# Minibinder variants against an archaeal putative nickel-responsive regulator

The target is a putative nickel-responsive regulator from Archaea.

Target sequence: MTVVSITLPEELLSQFEKFMESRGYYSRSEAFRDAIRNLIAESEINKLGEEKSAATIMITSEYKRKDVENRISEIRHEFDDIIIENIHRHIKDQYCLEILIAEGDSKRLLDLMGRVRGIRGIQQVKAVFMPILES

Starting minibinder: NEEPYLMELYELFERLEELQREYAEAKAAGKSEEELKAIKKRMYKVAVKEYLLAKKIIAIAQEKRRNAANQ

All structures and outcomes described here come from model predictions, and none has been measured in an experiment.

## The target's strands and their margins

Step 1 puts leucine in place of Phe13, on the binder's first helix. The phenylalanine lies against Met58, Lys126, Ala127 and Val128 in the target's strands. The variant scores below the starting design, which remains the running best. Leucine keeps these contacts except for the one with Ala127, and binder Glu50 settles against target Thr56. A broad aromatic ring probably covers this patch more fully than a smaller, branched side chain can.

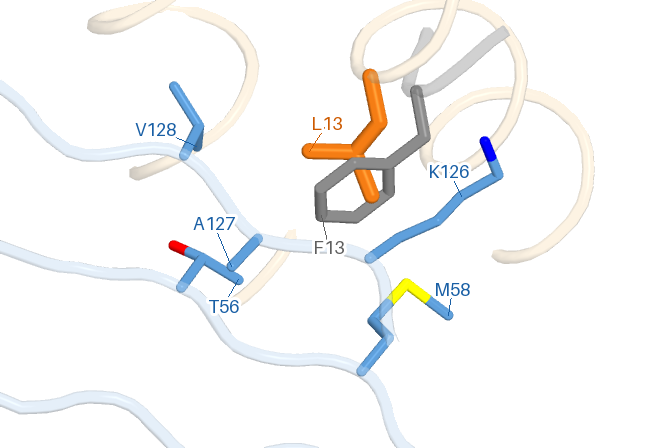
Leucine (orange) in place of binder Phe13 (gray), with target Thr56, Met58, Lys126, Ala127 and Val128 in blue. Only one of the repeated predictions is pictured each time, with dashes for its possible hydrogen bonds; some don't hold up in repeat predictions, and the text doesn't count them.

In step 2, phenylalanine stands in place of binder Tyr23, which only grazes Ala41 and Glu44 on a target helix. The substitution is predicted to be tolerated, with no real gain, and is not kept. Without its hydroxyl, the ring rests more firmly against target Glu44. Neither the hydroxyl nor the closer fit seems to count for much.

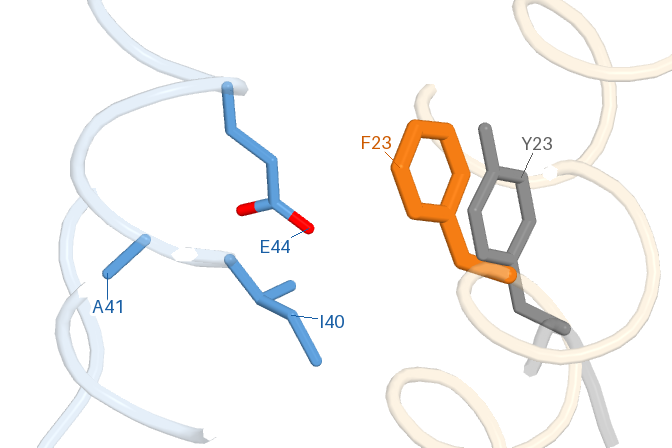
Phenylalanine in place of binder Tyr23, beside target Ile40, Ala41 and Glu44.

Step 3 moves to the binder's second helix, with serine in place of Ala47, a residue in faint contact with target Val128, Phe129 and Met130. The result scores about level with the running best, so alanine stays. Serine brushes the same residues, while binder Glu50 gains packing and a hydrogen bond with target Thr56. Either small side chain appears to fit here.

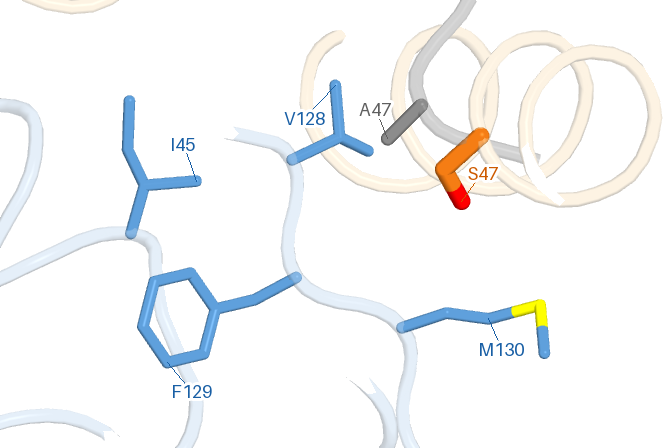
Serine in place of binder Ala47, with target Ile45, Val128, Phe129 and Met130.

Binder Glu2 forms a salt bridge with target Arg89, and step 4 puts aspartate in its place. The change is computed to be neutral and is set aside. Aspartate keeps the bridge despite being a methylene group shorter, and elsewhere binder Lys40 comes to lie against target Leu48. The long, flexible arginine can presumably meet an acid of either length.

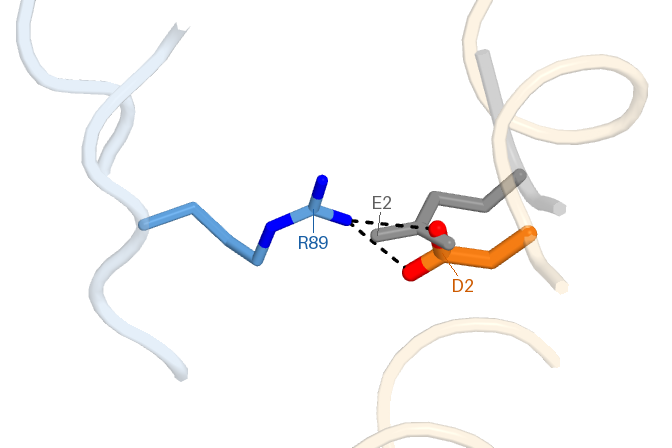
Aspartate in place of binder Glu2, next to target Arg89.

## The hydrophobic face of the sheet

Step 5 places glutamate where the binder has Ile58, a second-helix residue nestled among target Glu85, Asn86, Ile87, Ile99 and Ile101. This is computed to be unfavorable, and isoleucine is retained. Glutamate makes only glancing contact with target Ile84, Glu85 and Ile101. Other parts of the helix loosen too: binder Tyr51 loses its hydrogen bond to target Glu103, and binder Lys55 and Ala61 come away from target Ile101 and Ile87, respectively. Binder Glu50 does gain packing and a hydrogen bond with target Thr56. The likely trouble is that a carboxylate is costly to bury among isoleucines and is also repelled by target Glu85.

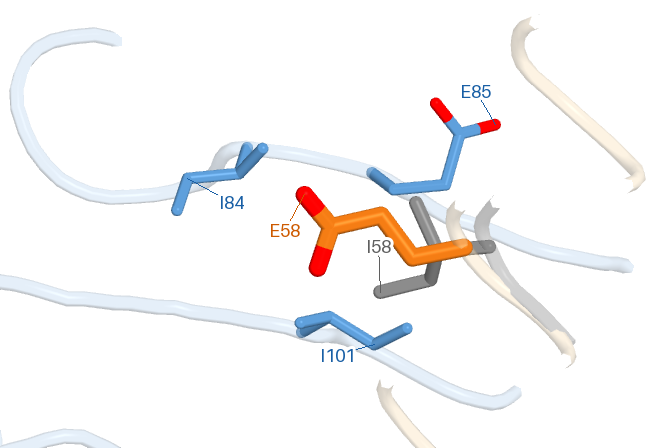
Glutamate in place of binder Ile58, with the old binder overlaid on the new pose, near target Ile84, Glu85 and Ile101.

Step 6 has glutamate in place of binder Tyr51. The tyrosine ring sits on the target's Ala54, Ile101 and Met130, and the residue forms a hydrogen bond with target Glu103. The substitution is predicted to be severely damaging and is dropped. The binder can no longer be placed on the target with confidence, so there are no new contacts to interpret. Tyrosine plausibly suits this site by offering both a nonpolar face and a hydrogen-bond donor. Glutamate gives up both and would bring a negative charge toward target Glu103.

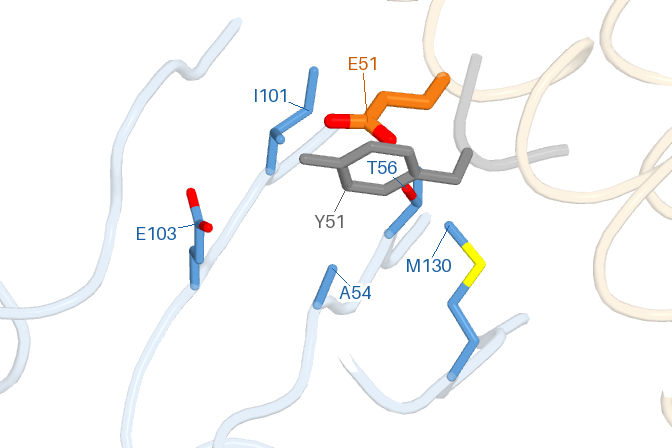
Glutamate in place of binder Tyr51, with the target's Ala54, Thr56, Ile101, Glu103 and Met130.

On the first helix, step 7 introduces lysine in place of binder Leu9, which leans on target Met58. The variant scores below the running best, still the starting design. Here too the predicted arrangement of the chains is too uncertain to describe. One reasonable reading is that a charged amino group fits poorly where a nonpolar side chain met the methionine.

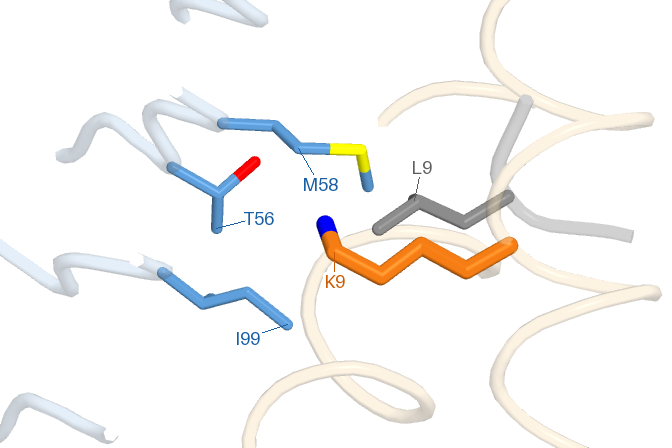
Lysine in place of binder Leu9, with target Thr56, Met58 and Ile99.

Step 8 introduces tyrosine in place of binder Leu16, which rests on target Val128 further along the same binder helix. This is computed to be strongly favorable, and the variant becomes the running best. Tyrosine lies on the same valine, and binder Ala47 now sits snugly against target Met130. The larger, flatter side chain may cover the strand better and help seat the second helix, although such modest contact changes do not explain the size of the gain.

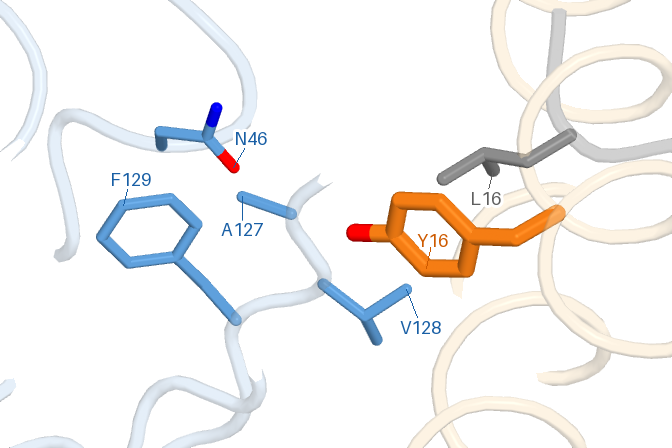
Tyrosine in place of binder Leu16, with target Asn46, Ala127, Val128 and Phe129.

## The polar rim

With Tyr16 carried forward, step 9 tries arginine in place of binder Gln62, which has no lasting contact with the target. The variant scores on a par with the running best and is not adopted. Arginine forms a salt bridge with target Glu85 and a hydrogen bond to the backbone of target Asn86. These interactions may only just repay the cost of displacing water and fixing a flexible side chain in position.

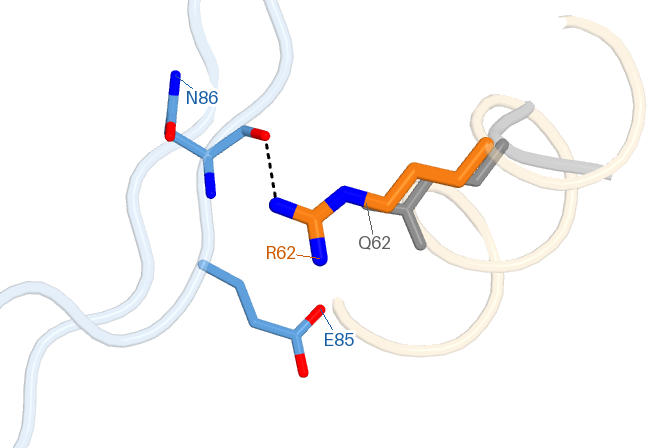
Arginine in place of binder Gln62, alongside target Glu85 and Asn86.

Step 10 puts glutamine in place of binder Arg21. In the starting design this arginine lies near the similarly charged Arg23 of the target, but in the running best it has no consistent partner. The computed effect is negligible, and arginine stays. Glutamine finds no partner either, which suggests that there is little repulsion to relieve.

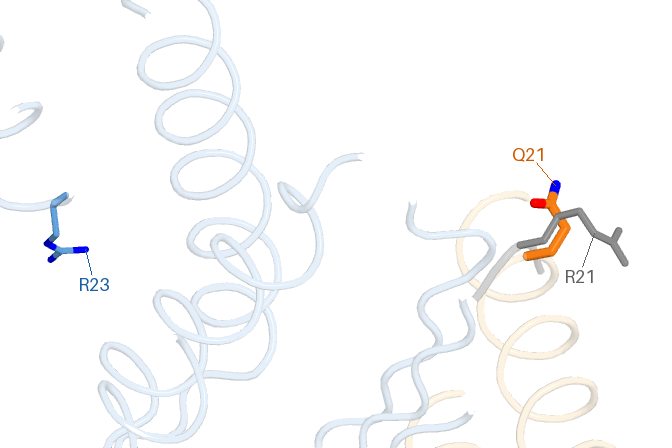
Glutamine in place of binder Arg21, shown with target Arg23.

Binder Lys55 pairs its charge with target Glu85 and lies along target Ile101. With arginine in its place, step 11 scores about the same as the running best and is not carried forward. Arginine preserves both interactions, but the binder's Ala54 and Ile58 lose their packing against target Ile101. Either long, positive side chain seems able to serve at this boundary between acidic and nonpolar surface.

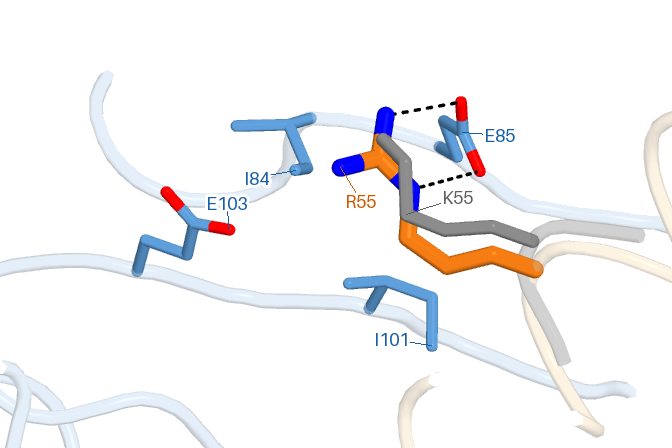
Arginine in place of binder Lys55, with target Ile84, Glu85, Ile101 and Glu103.

Step 12 returns to phenylalanine in place of binder Tyr23, now in the Tyr16 background, where Tyr23 holds no stable contact with the target. The substitution is predicted to be tolerated, leaving the running best unchanged. Phenylalanine reaches target Ile45, while binder Ala47 slips off target Met130. The gain and loss may offset each other, or both may be minor.

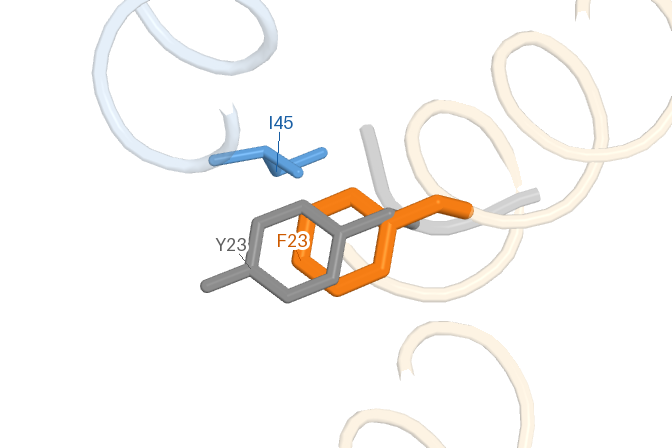
Phenylalanine in place of binder Tyr23, next to target Ile45.

Late in the second helix, step 13 sets lysine in place of binder Arg65, which does not reliably touch the target. This is computed to be neutral and is not kept. Lysine just skims target Ile87. Exchanging one positive side chain for another so far out probably alters little that the target encounters.

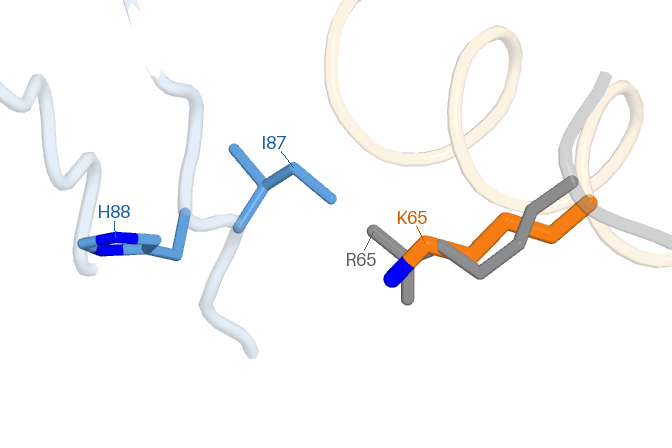
Lysine in place of binder Arg65, with target Ile87 and His88.

Step 14 has histidine in place of binder Glu2, the salt-bridge partner of target Arg89. The variant scores roughly even with the running best, and glutamate remains. Histidine makes no persistent contact with the target, so the bridge is lost at no evident cost. Taken with the aspartate variant, this suggests that the charge pair near the binder's N terminus adds little to predicted binding.

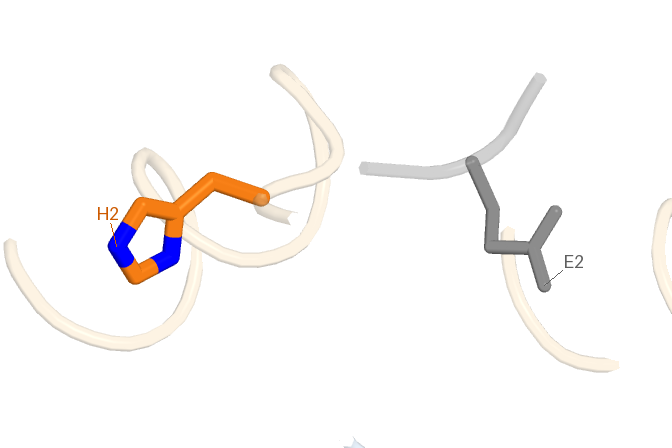
Histidine in place of binder Glu2, with the old binder overlaid on the new pose and no target residue near enough to draw.

## Across the sheet and along its flanks

Step 15 puts isoleucine in place of binder Glu50, a second-helix residue that lies against target Val128. The substitution is predicted to be advantageous and joins Tyr16 in the running best. Isoleucine contacts both Thr56 and Val128 of the target, and binder Lys27 moves against target Glu44. Reaching Thr56 is unlikely to be the whole explanation, since glutamate does so in step 3 with no overall gain. More probably, a nonpolar side chain matches the methyl groups of threonine and valine while avoiding the cost of partly burying a charge.

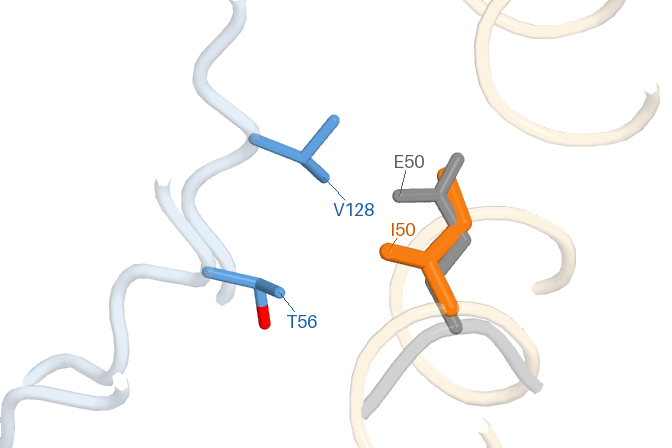
Isoleucine in place of binder Glu50, with target Thr56 and Val128.

On this new background, step 16 repeats arginine in place of binder Gln62, which now lightly touches target Asn86. The computed outcome is essentially unchanged, so glutamine is retained. Arginine again pairs with target Glu85, this time without the backbone hydrogen bond, and binder Lys27 loses its packing against target Glu44. As in step 9, an extra salt bridge at this edge appears to bring no net benefit.

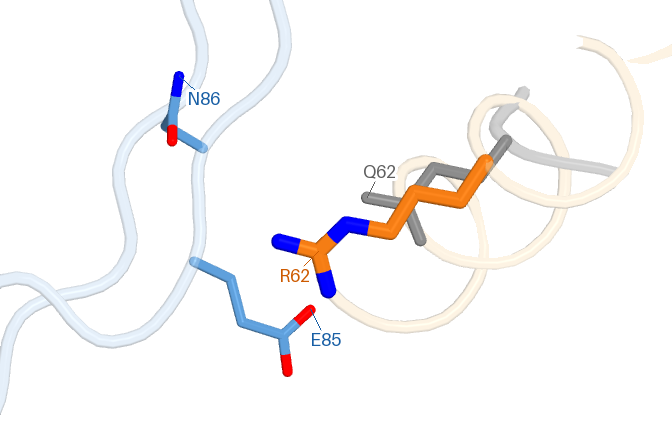
Arginine in place of binder Gln62, near target Glu85 and Asn86.

In step 17, methionine stands in place of binder Ala61, whose methyl group meets target Ile87. The larger residue is predicted to be tolerated but offers no advantage, and it is not adopted. It keeps the Ile87 contact and extends to target Arg89. There seems to be spare room here, though restraining a flexible methionine may cancel the value of filling it.

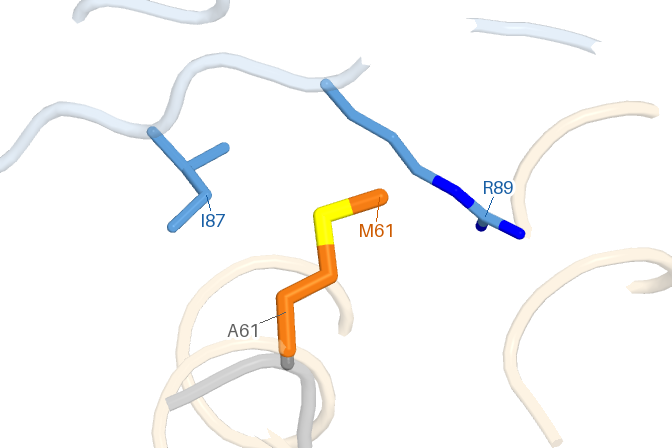
Methionine in place of binder Ala61, with target Ile87 and Arg89.

Step 18 tests phenylalanine in place of binder Tyr23 with both Tyr16 and Ile50 present, a setting in which Tyr23 rests on target Ile45. The variant scores level with the running best, and tyrosine stays. Phenylalanine leaves Ile45 and only brushes target Ala41. The ring's contacts vary from one background to another while the outcome does not, pointing to a loose, peripheral role.

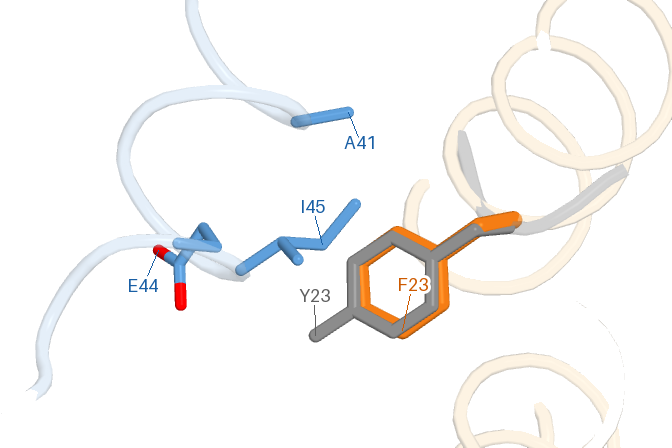
Phenylalanine in place of binder Tyr23, with target Ala41, Glu44 and Ile45.

Step 19 puts proline in place of binder Leu9, which in the running best makes only slight contact with target Met58 and Ile99. The change is computed to be unfavorable and is discarded. Proline does sit against target Met58, and binder Met7, Lys40 and Ala47 gain contacts with target Tyr95, Leu48 and Val128, respectively. These additions do not account for the decline. Proline lacks the backbone NH needed for helical hydrogen bonding, so it probably strains the first helix. Together with the lysine variant, it suggests a position suited to a residue that is both nonpolar and comfortable in a helix.

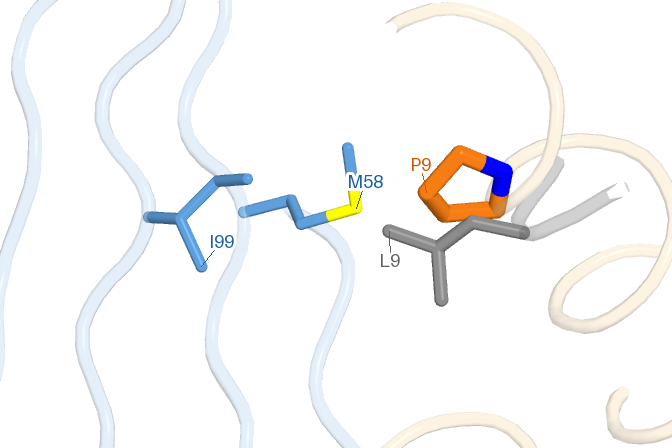
Proline in place of binder Leu9, with target Met58 and Ile99.

## The whole interface

The best design in this ranked series is the one from step 15, with tyrosine in place of Leu16 and isoleucine in place of Glu50. It scores far above the starting design, and its interface is predicted with confidence.

Best design: NEEPYLMELYELFERYEELQREYAEAKAAGKSEEELKAIKKRMYKVAVKIYLLAKKIIAIAQEKRRNAANQ

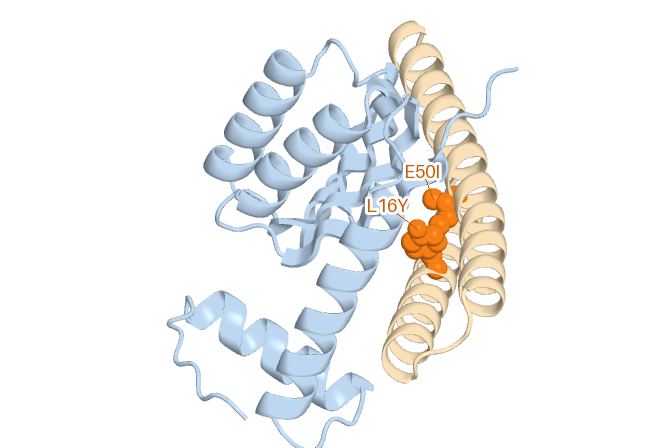
The whole final complex, with the target in pale blue, the binder in pale orange, and binder Tyr16 and Ile50 as orange spheres.

The predictions favor a binder that covers the nonpolar face of the target's strands with aromatic and branched hydrophobic side chains. On the first helix, that means a ring at position 13, spanning target Met58 and Lys126 to Val128, and tyrosine at position 16, over target Val128. On the second helix, it means isoleucine at position 50 against target Thr56 and Val128, and a hydrophobic residue such as isoleucine at position 58 against target Ile87 and Ile101. Position 51 is well served by tyrosine, which covers the target's Ala54, Ile101 and Met130 while hydrogen bonding to its Glu103.

The predictions are largely indifferent to the substitutions tried at binder positions 2, 21, 23, 47, 55, 61, 62 and 65, even when a salt bridge is made or lost. They weigh against shrinking the aromatic residues at positions 13 and 16 to leucine, placing proline in the helix at position 9, and facing the hydrophobic surface with a charge, whether lysine at position 9 or glutamate at position 50, 58 or, above all, 51.